# Side-chain requirements of a minibinder against a VapC toxin

## The target and its binding surface

The target is a VapC family toxin from a type II toxin-antitoxin system of Chloroflexota. The site spans several helices, their adjoining loops and the edge of a strand, and mixes charged side chains with nonpolar patches and exposed backbone.

Target sequence: MNTIAASPPEENVPRNYVLDSFAIIGYFDDEPGSEIVGDLIRQVPKSASLFLSIINFGEIAYEAERERGDAGLQTRLAEVRSLPIAFVAADETTVLAAAHIKAKHPVSYADAFAIALAQELKATIVTGDPEFRTVEKFVDILWLREPERKRKQIEKKQAKERRATYRVKSNRERHPK

The starting design is a three-helix minibinder of 63 residues: MTIAELLTDGNVELYAALANKILRKIRRRHGREGAAEFRENIIIYAEQTRGFSREELEALLEA

A model of the two together, with the target as the first chain:
Amino acid sequence: MNTIAASPPEENVPRNYVLDSFAIIGYFDDEPGSEIVGDLIRQVPKSASLFLSIINFGEIAYEAERERGDAGLQTRLAEVRSLPIAFVAADETTVLAAAHIKAKHPVSYADAFAIALAQELKATIVTGDPEFRTVEKFVDILWLREPERKRKQIEKKQAKERRATYRVKSNRERHPK
Amino acid sequence: MTIAELLTDGNVELYAALANKILRKIRRRHGREGAAEFRENIIIYAEQTRGFSREELEALLEA
Repeated sequence: MNTIAASPPEENVPRNYVLDSFAIIGYFDDEPGSEIVGDLIRQVPKSASLFLSIINFGEIAYEAERERGDAGLQTRLAEVRSLPIAFVAADETTVLAAAHIKAKHPVSYADAFAIALAQELKATIVTGDPEFRTVEKFVDILWLREPERKRKQIEKKQAKERRATYRVKSNRERHPK
Repeated sequence: MTIAELLTDGNVELYAALANKILRKIRRRHGREGAAEFRENIIIYAEQTRGFSREELEALLEA
């Protein structure tokens, strides 16, 4: 028997989540943290509403085509379309909001669209992409990857290794995924 | 087959087949209760967004 849990704002309204390409690709590829995405998927539409910027959908598409050719692209598009997730178009207002974010923060242009959408919807971003740490102060993030503490230890170790052996050999061994 | 043809709203059999792949994935990770929750919720979602009937979806989705 499910009772509706009270939430601080807008009681009985599903919580909004914006997924980025990291979250979607990781879900279908069974990467660490994909269980969290599955949790959200099974809550739609009662407890969660899921959103994907059309720009981040494009990232999923070109990554699949680049990695797996046309057949892999078609499979991935079908998989994403079967999710209970709303694709959000990017109009001029959205583009300018994303551009503003890109101008002020060290994030990719595609990530800026996810951030702009999350601000518009008052949504939590679902991602494991470390670039989103730079915006944690003004958007809520549900992290799919290792906690900040472990990430900081890894980054500290890699910075130490870079000083010792300088950049010539280093980047292929960075935190994967 | 084009992306548009694959994603046509009128193809409840294709939709259900894809949803069943997700259903099996959820069953493996969240157990039988999680799968039942997803199944009911995806029926509600598909009725609202695709206009499919509950009866058709219940016939095609795995228990």

All structures and binding effects described here are computed, not measured. Each design is built from and compared with the best so far, called the reference. Substitutions are always in the binder, and target residues are identified as such.

Initially, Leu7 of helix 1 rests on target Arg81. In helix 2, Leu18 and Ile22 together cover target Ala78, Ser82 and Leu83, Lys25 reaches target Tyr27 and Asp30, and Ile26 and His30 meet target Arg42. Helix 3 runs from that arginine across the loops containing target Pro45 and Pro84.

## Helices 2 and 3 across the site

What Ile26Lys with Phe38Leu produces is much weaker predicted binding. In the reference, Ile26 lies against target Arg42, and Phe38 against target Ile41 and Arg42. The variant cannot be placed reliably, so its contacts are unknown. Lysine may be repelled by the arginine, and leucine may leave some of the ring's space empty, but the effects cannot be separated.

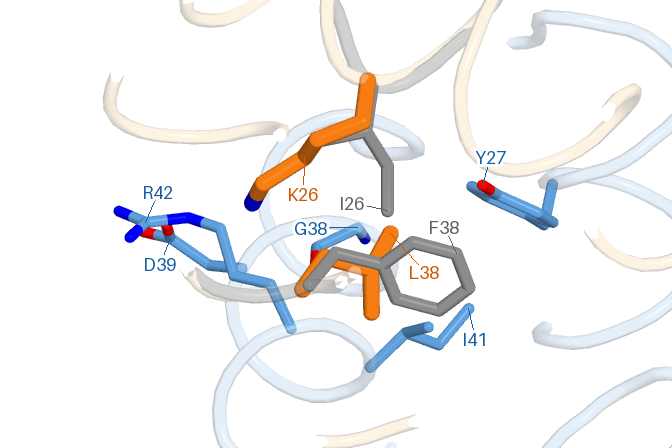
Ile26Lys and Phe38Leu are laid onto the reference pose near target Ile41 and Arg42, with old side chains in gray, new ones in orange and target residues in blue. Throughout, dashed lines are the polar contacts of just the one model drawn; the text goes by what most predictions agree on, which may be fewer bonds.

Think of Asn41Leu as a large downgrade to modelled binding. Asn41 hydrogen-bonds to the backbone of target Arg42 while touching target Val44 and Pro45. Leucine is similar in size, but its side chain cannot make that bond, and no dependable binding mode emerges. The position therefore appears to need a polar group as well as a good fit.

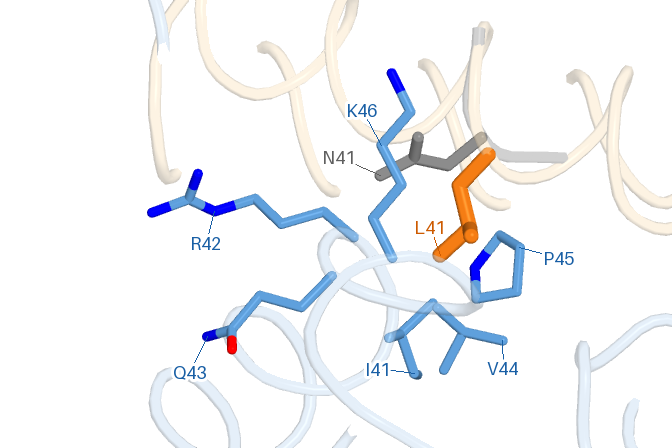
Asn41Leu is overlaid on the reference pose beside target Arg42, Val44 and Pro45.

Against the target, the design with Ile26Val, Ile42Thr and Tyr45Ser is predicted to perform far worse than the reference. Ile42 and Tyr45 both cover target Pro84, and the tyrosine also touches target Val44 and hydrogen-bonds to the backbone of target Ile85. The new arrangement is uncertain. Each substitution removes nonpolar surface, which probably thins the packing over these loops and, at position 26, against target Arg42.

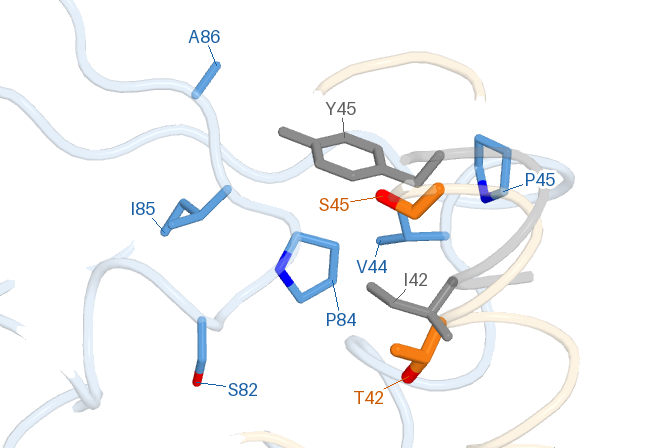
Tyr45Ser and Ile42Thr are shown with target Val44, Pro45, Pro84 and Ile85.

Here is what Leu18Glu, Lys25Arg and Arg50Ile do to this binder: they lower its computed affinity. In the reference, Leu18 covers target Ala78 and Ser82, Lys25 pairs with target Asp30 and bonds to the backbone of target Tyr27, and Arg50 bonds to the backbone of target Arg81. With no trustworthy pose for the variant, a charge placed on the small alanine patch and disturbed backbone bonds both remain plausible causes.

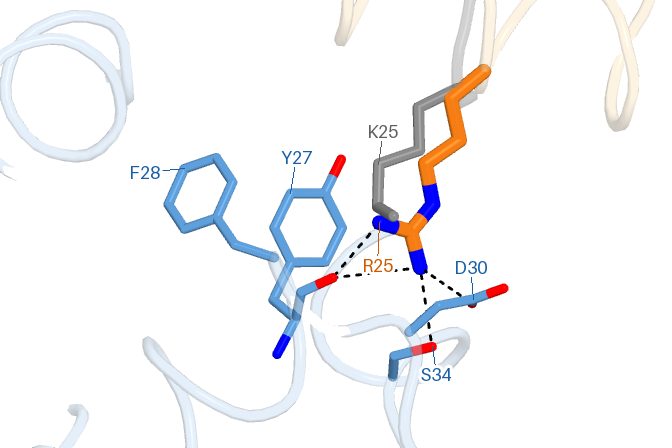
Lys25Arg appears beside target Tyr27, Phe28, Asp30 and Ser34.

Together, Phe38Tyr, Glu40Leu and Tyr45Arg produce much weaker binding in the prediction. Glu40 has no stable partner on the target, whereas both aromatic residues lie in the interface. The variant's position is unresolved. Tyrosine preserves the ring at position 38, so losing the ring over target Val44 and Pro84 is the likelier problem, although this design does not isolate it.

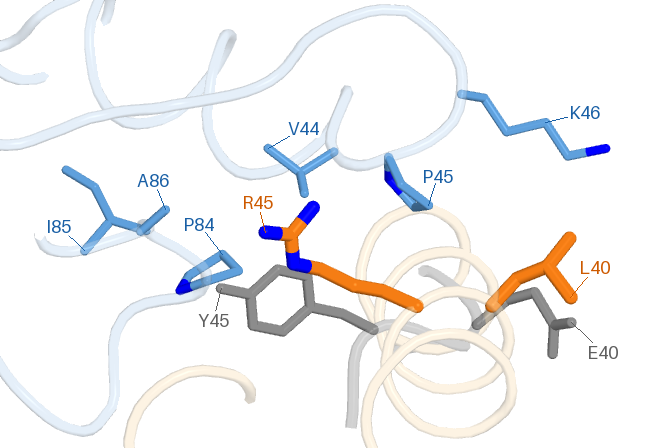
Tyr45Arg and Glu40Leu are shown near target Pro45, Lys46, Pro84 and Ile85.

## Helix 1 and the flank of the site

Think of Thr8Ala as a large upgrade to predicted binding. Neither threonine nor alanine holds a steady contact with the target here, but Ile3 now settles against target Ala78. Alanine favors helices more than the β-branched threonine does, so it may stabilize helix 1 or let it sit differently. The contacts alone do not explain the size of the gain. Thr8Ala is carried forward in the new reference.

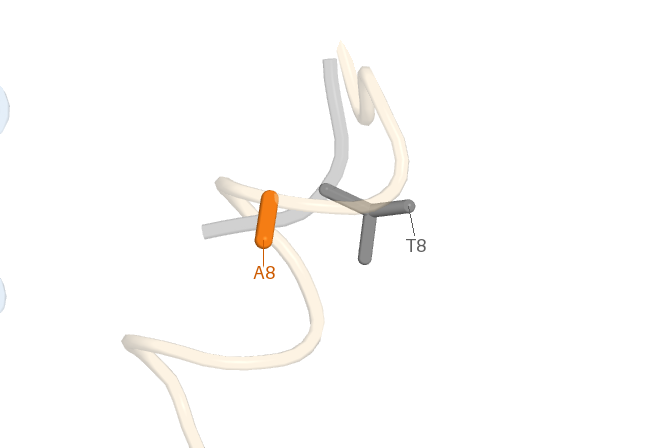
Thr8Ala is shown with no target residue close enough to be drawn.

The design with Leu7Asn and Gln48Arg is expected to perform far worse against the target than this reference. Leu7, which now rests on target Ala78, gives way to an asparagine that touches target Phe87 and bonds to its backbone. Arg48 leans on target Pro45, which glutamine only grazes. Meanwhile, Ile3 leaves target Ala78 for target Ile54 and Ala89, Leu6 meets target Phe87, and His30 loses target Asp39. Helix 1 appears displaced, and its new contacts seem not to compensate.

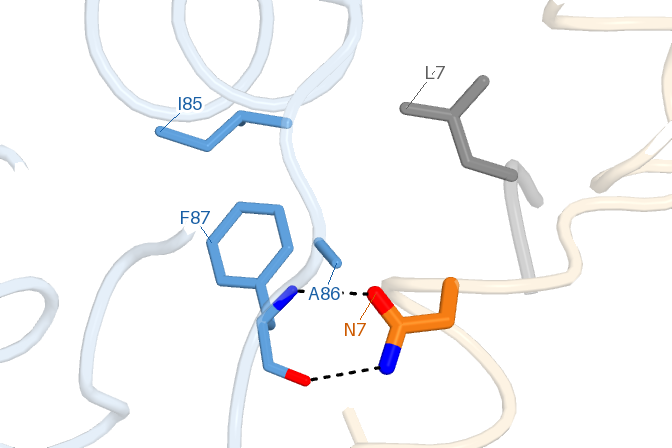
Leu7Asn is shown near target Ile85, Ala86 and Phe87, with the old binder laid onto the new pose.

## The surface around target Arg42

Here is what Arg29Lys and Phe38Tyr do: they raise the predicted affinity. Lys29 keeps the arginine's salt bridge to target Asp30 and hydrogen bond to target Ser34, and adds packing against target Glu35. Tyr38 covers target Ile41 and Arg42 as phenylalanine does. The added contact may help, but either substitution could be responsible, and both enter the reference.

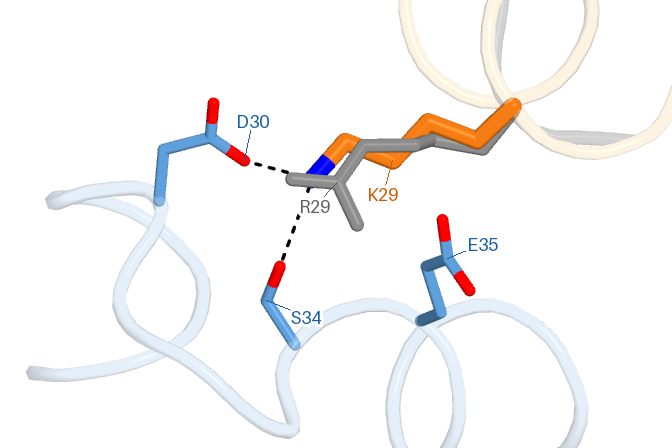
Arg29Lys is drawn with target Asp30, Ser34 and Glu35.

What Asn41Arg with Ile42Leu yields is much weaker modelled binding. No reliable complex is obtained. Arginine is probably too long to reproduce the asparagine's bond to the backbone of target Arg42, and it brings positive charge near both that residue and target Lys46. Leucine may also fit target Pro84 less well than isoleucine.

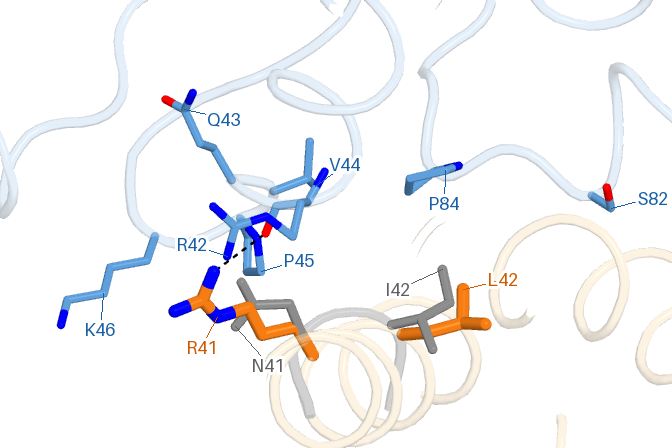
Asn41Arg and Ile42Leu are shown with target Arg42, Pro45, Lys46 and Pro84.

Glu37Gln can be regarded as a large downgrade to computed binding. Glu37 forms a salt bridge with target Arg42, whereas Gln37 finds no lasting partner. His30 gains a hydrogen bond to that arginine but loses its bond to the backbone of target Glu35 and its contact with target Asp39. Farther away, Leu7 gains target Arg81 and Leu18 loses target Ser82. Because glutamine nearly preserves the shape of glutamate, the negative charge is probably what matters.

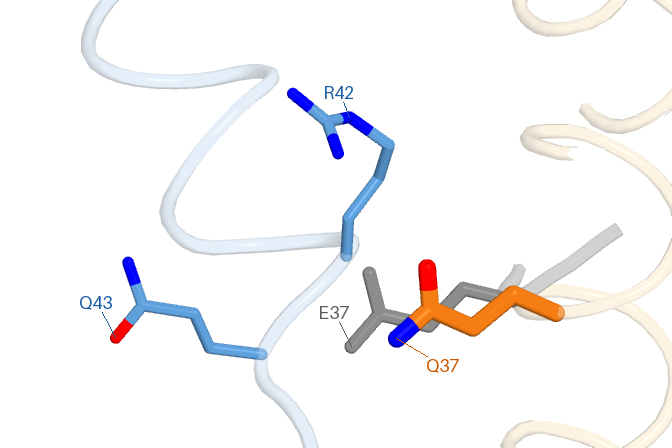
Glu37Gln appears beside target Arg42 and Gln43.

Against the target, the form carrying Leu7Tyr, Asn41Ile and Ile44Leu is predicted to fare far worse than the reference. The original residues contact target Ala78, the backbone of target Arg42, and target Pro45, respectively, but their replacements cannot be located with confidence. Loss of the Asn41 amide is consistent with the earlier results at that position, although the bulky Tyr7 or reshaped Leu44 could contribute.

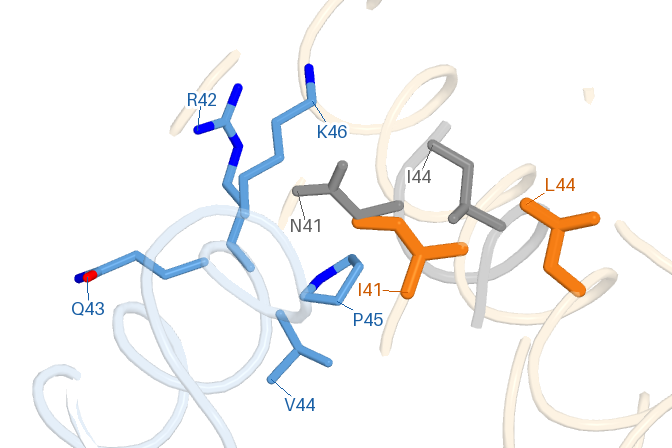
Asn41Ile and Ile44Leu are drawn near target Arg42, Val44 and Pro45.

## Along helix 2

Arg28Thr leaves the binder's predicted affinity about unchanged. Arg28 only brushes target Asp30, and threonine makes no persistent contact, which suggests a peripheral position that contributes little. The reference keeps its arginine.

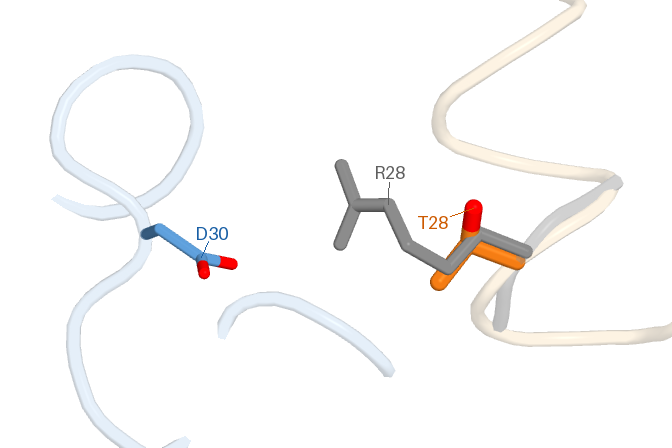
Arg28Thr is shown with target Asp30.

What Ala4Arg and His30Arg produce is much weaker computed binding. Ala4 scarcely reaches target Gln74, while His30 nestles among target Glu35, Asp39 and Arg42 and bonds to the glutamate's backbone. The variant has no well-defined pose. Arg30 could crowd or repel target Arg42 despite the nearby acids, and Arg4 might obstruct the approach of helix 1.

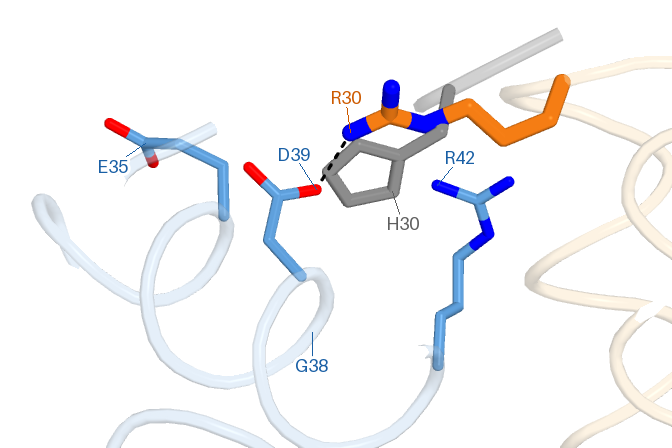
His30Arg is drawn among target Glu35, Gly38, Asp39 and Arg42.

Think of Lys29Arg with His30Tyr as a steep downgrade to predicted binding. Arg29 still touches target Glu35 but lacks the lysine's bonds to target Asp30 and Ser34. Tyr30 bonds to the backbone of target Glu35 and Asp39 and to the aspartate's side chain. Elsewhere, Tyr38 loses target Arg42 and Leu18 loses target Ser82, while Leu7 gains target Arg81. Since earlier references accommodate Arg29, the larger ring at position 30 may be disturbing the fit despite its extra hydrogen bonds.

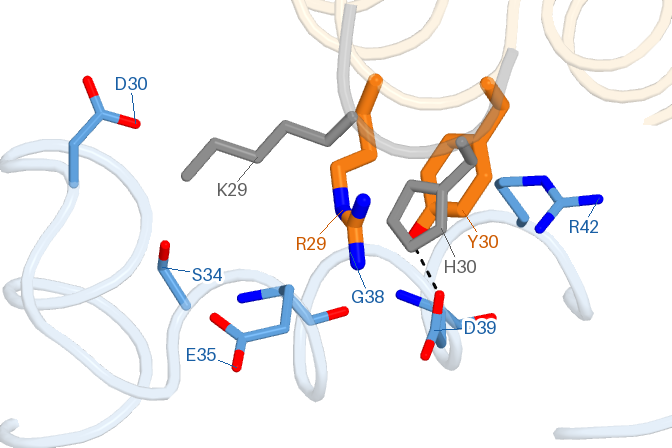
His30Tyr and Lys29Arg are shown with target Asp30, Ser34, Glu35, Asp39 and Arg42.

The design with Lys25His, Lys29Leu and Tyr45Glu is modelled as performing far worse than the reference. It removes the lysines that pair with target Asp30 and puts a carboxylate where tyrosine covers target Val44, Pro45 and Pro84. No convincing placement is found. Charge on this nonpolar patch is a plausible cause, as is the loss of Lys25, but no single substitution can be blamed.

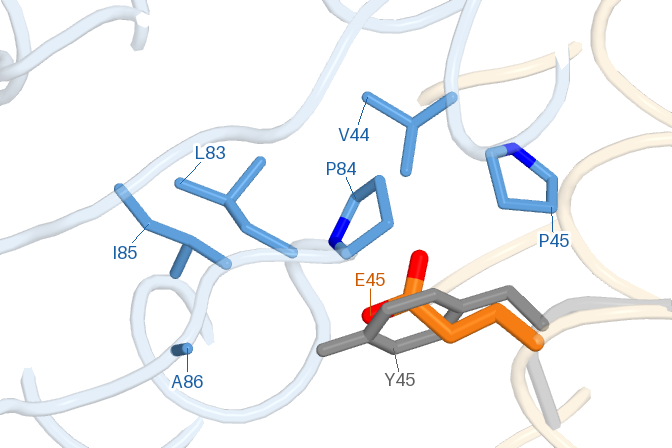
Tyr45Glu is laid onto the reference pose near target Val44, Pro45, Pro84 and Ile85.

Here is what Leu7Ile, Leu18Phe and Lys29Val do to the binder: they raise its predicted affinity. Ile7 touches target Arg81 as well as Ala78, and Phe18 extends across target Glu79 while retaining target Ala78 and Ser82. Val29 gives up the bonds to target Asp30 and Ser34 but stays against target Glu35. New contacts also join Ala4 to target Leu77, Ala8 to target Arg81, and His30 to target Gly38. Broader packing seems to outweigh the lost polar bonds, though individual contributions are unknown. All three substitutions are kept.

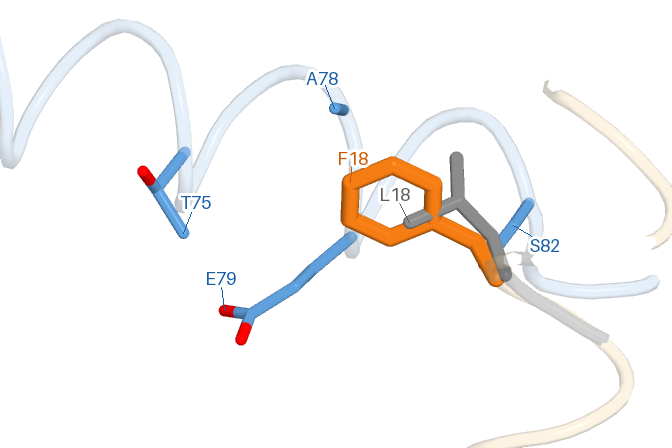
Leu18Phe is shown with target Thr75, Ala78, Glu79 and Ser82.

## The interface as a whole

The best design combines Leu7Ile, Thr8Ala, Leu18Phe, Arg29Val and Phe38Tyr. Its interface is modelled with confidence, and its predicted binding is far better than that of the starting design.

Final sequence: MTIAELIADGNVELYAAFANKILRKIRRVHGREGAAEYRENIIIYAEQTRGFSREELEALLEA

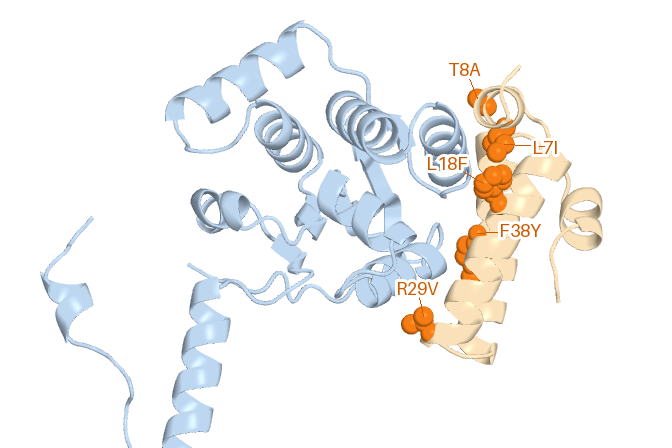
The final complex shows the target in pale blue and the binder in pale orange, with side chains that differ from the start as orange spheres.

The predictions favor a binder organized around target Arg42. The clearest preferences, each supported by a single substitution, are a negative charge at position 37 to pair with its side chain and asparagine at position 41 to bond to its backbone. Ile26, His30 and an aromatic ring at position 38 surround it. On either side, Lys25 engages target Tyr27 and Asp30, while Ile42, Ile44 and Tyr45 cover the target's proline-containing loops. Support for these residues comes from combined substitutions and is less direct.

Near target Ala78, the predictions favor alanine at position 8 and nonpolar packing from Ile3, Ile7 and Phe18. Position 28 tolerates threonine, and position 29 need not form a salt bridge. They argue against neutralizing Glu37 or replacing Asn41 and, more tentatively, against charge at positions 18 and 26, larger side chains at positions 4 and 30, and removal of the ring at position 45. Added hydrogen bonds are not favored when they come at the expense of the surrounding packing.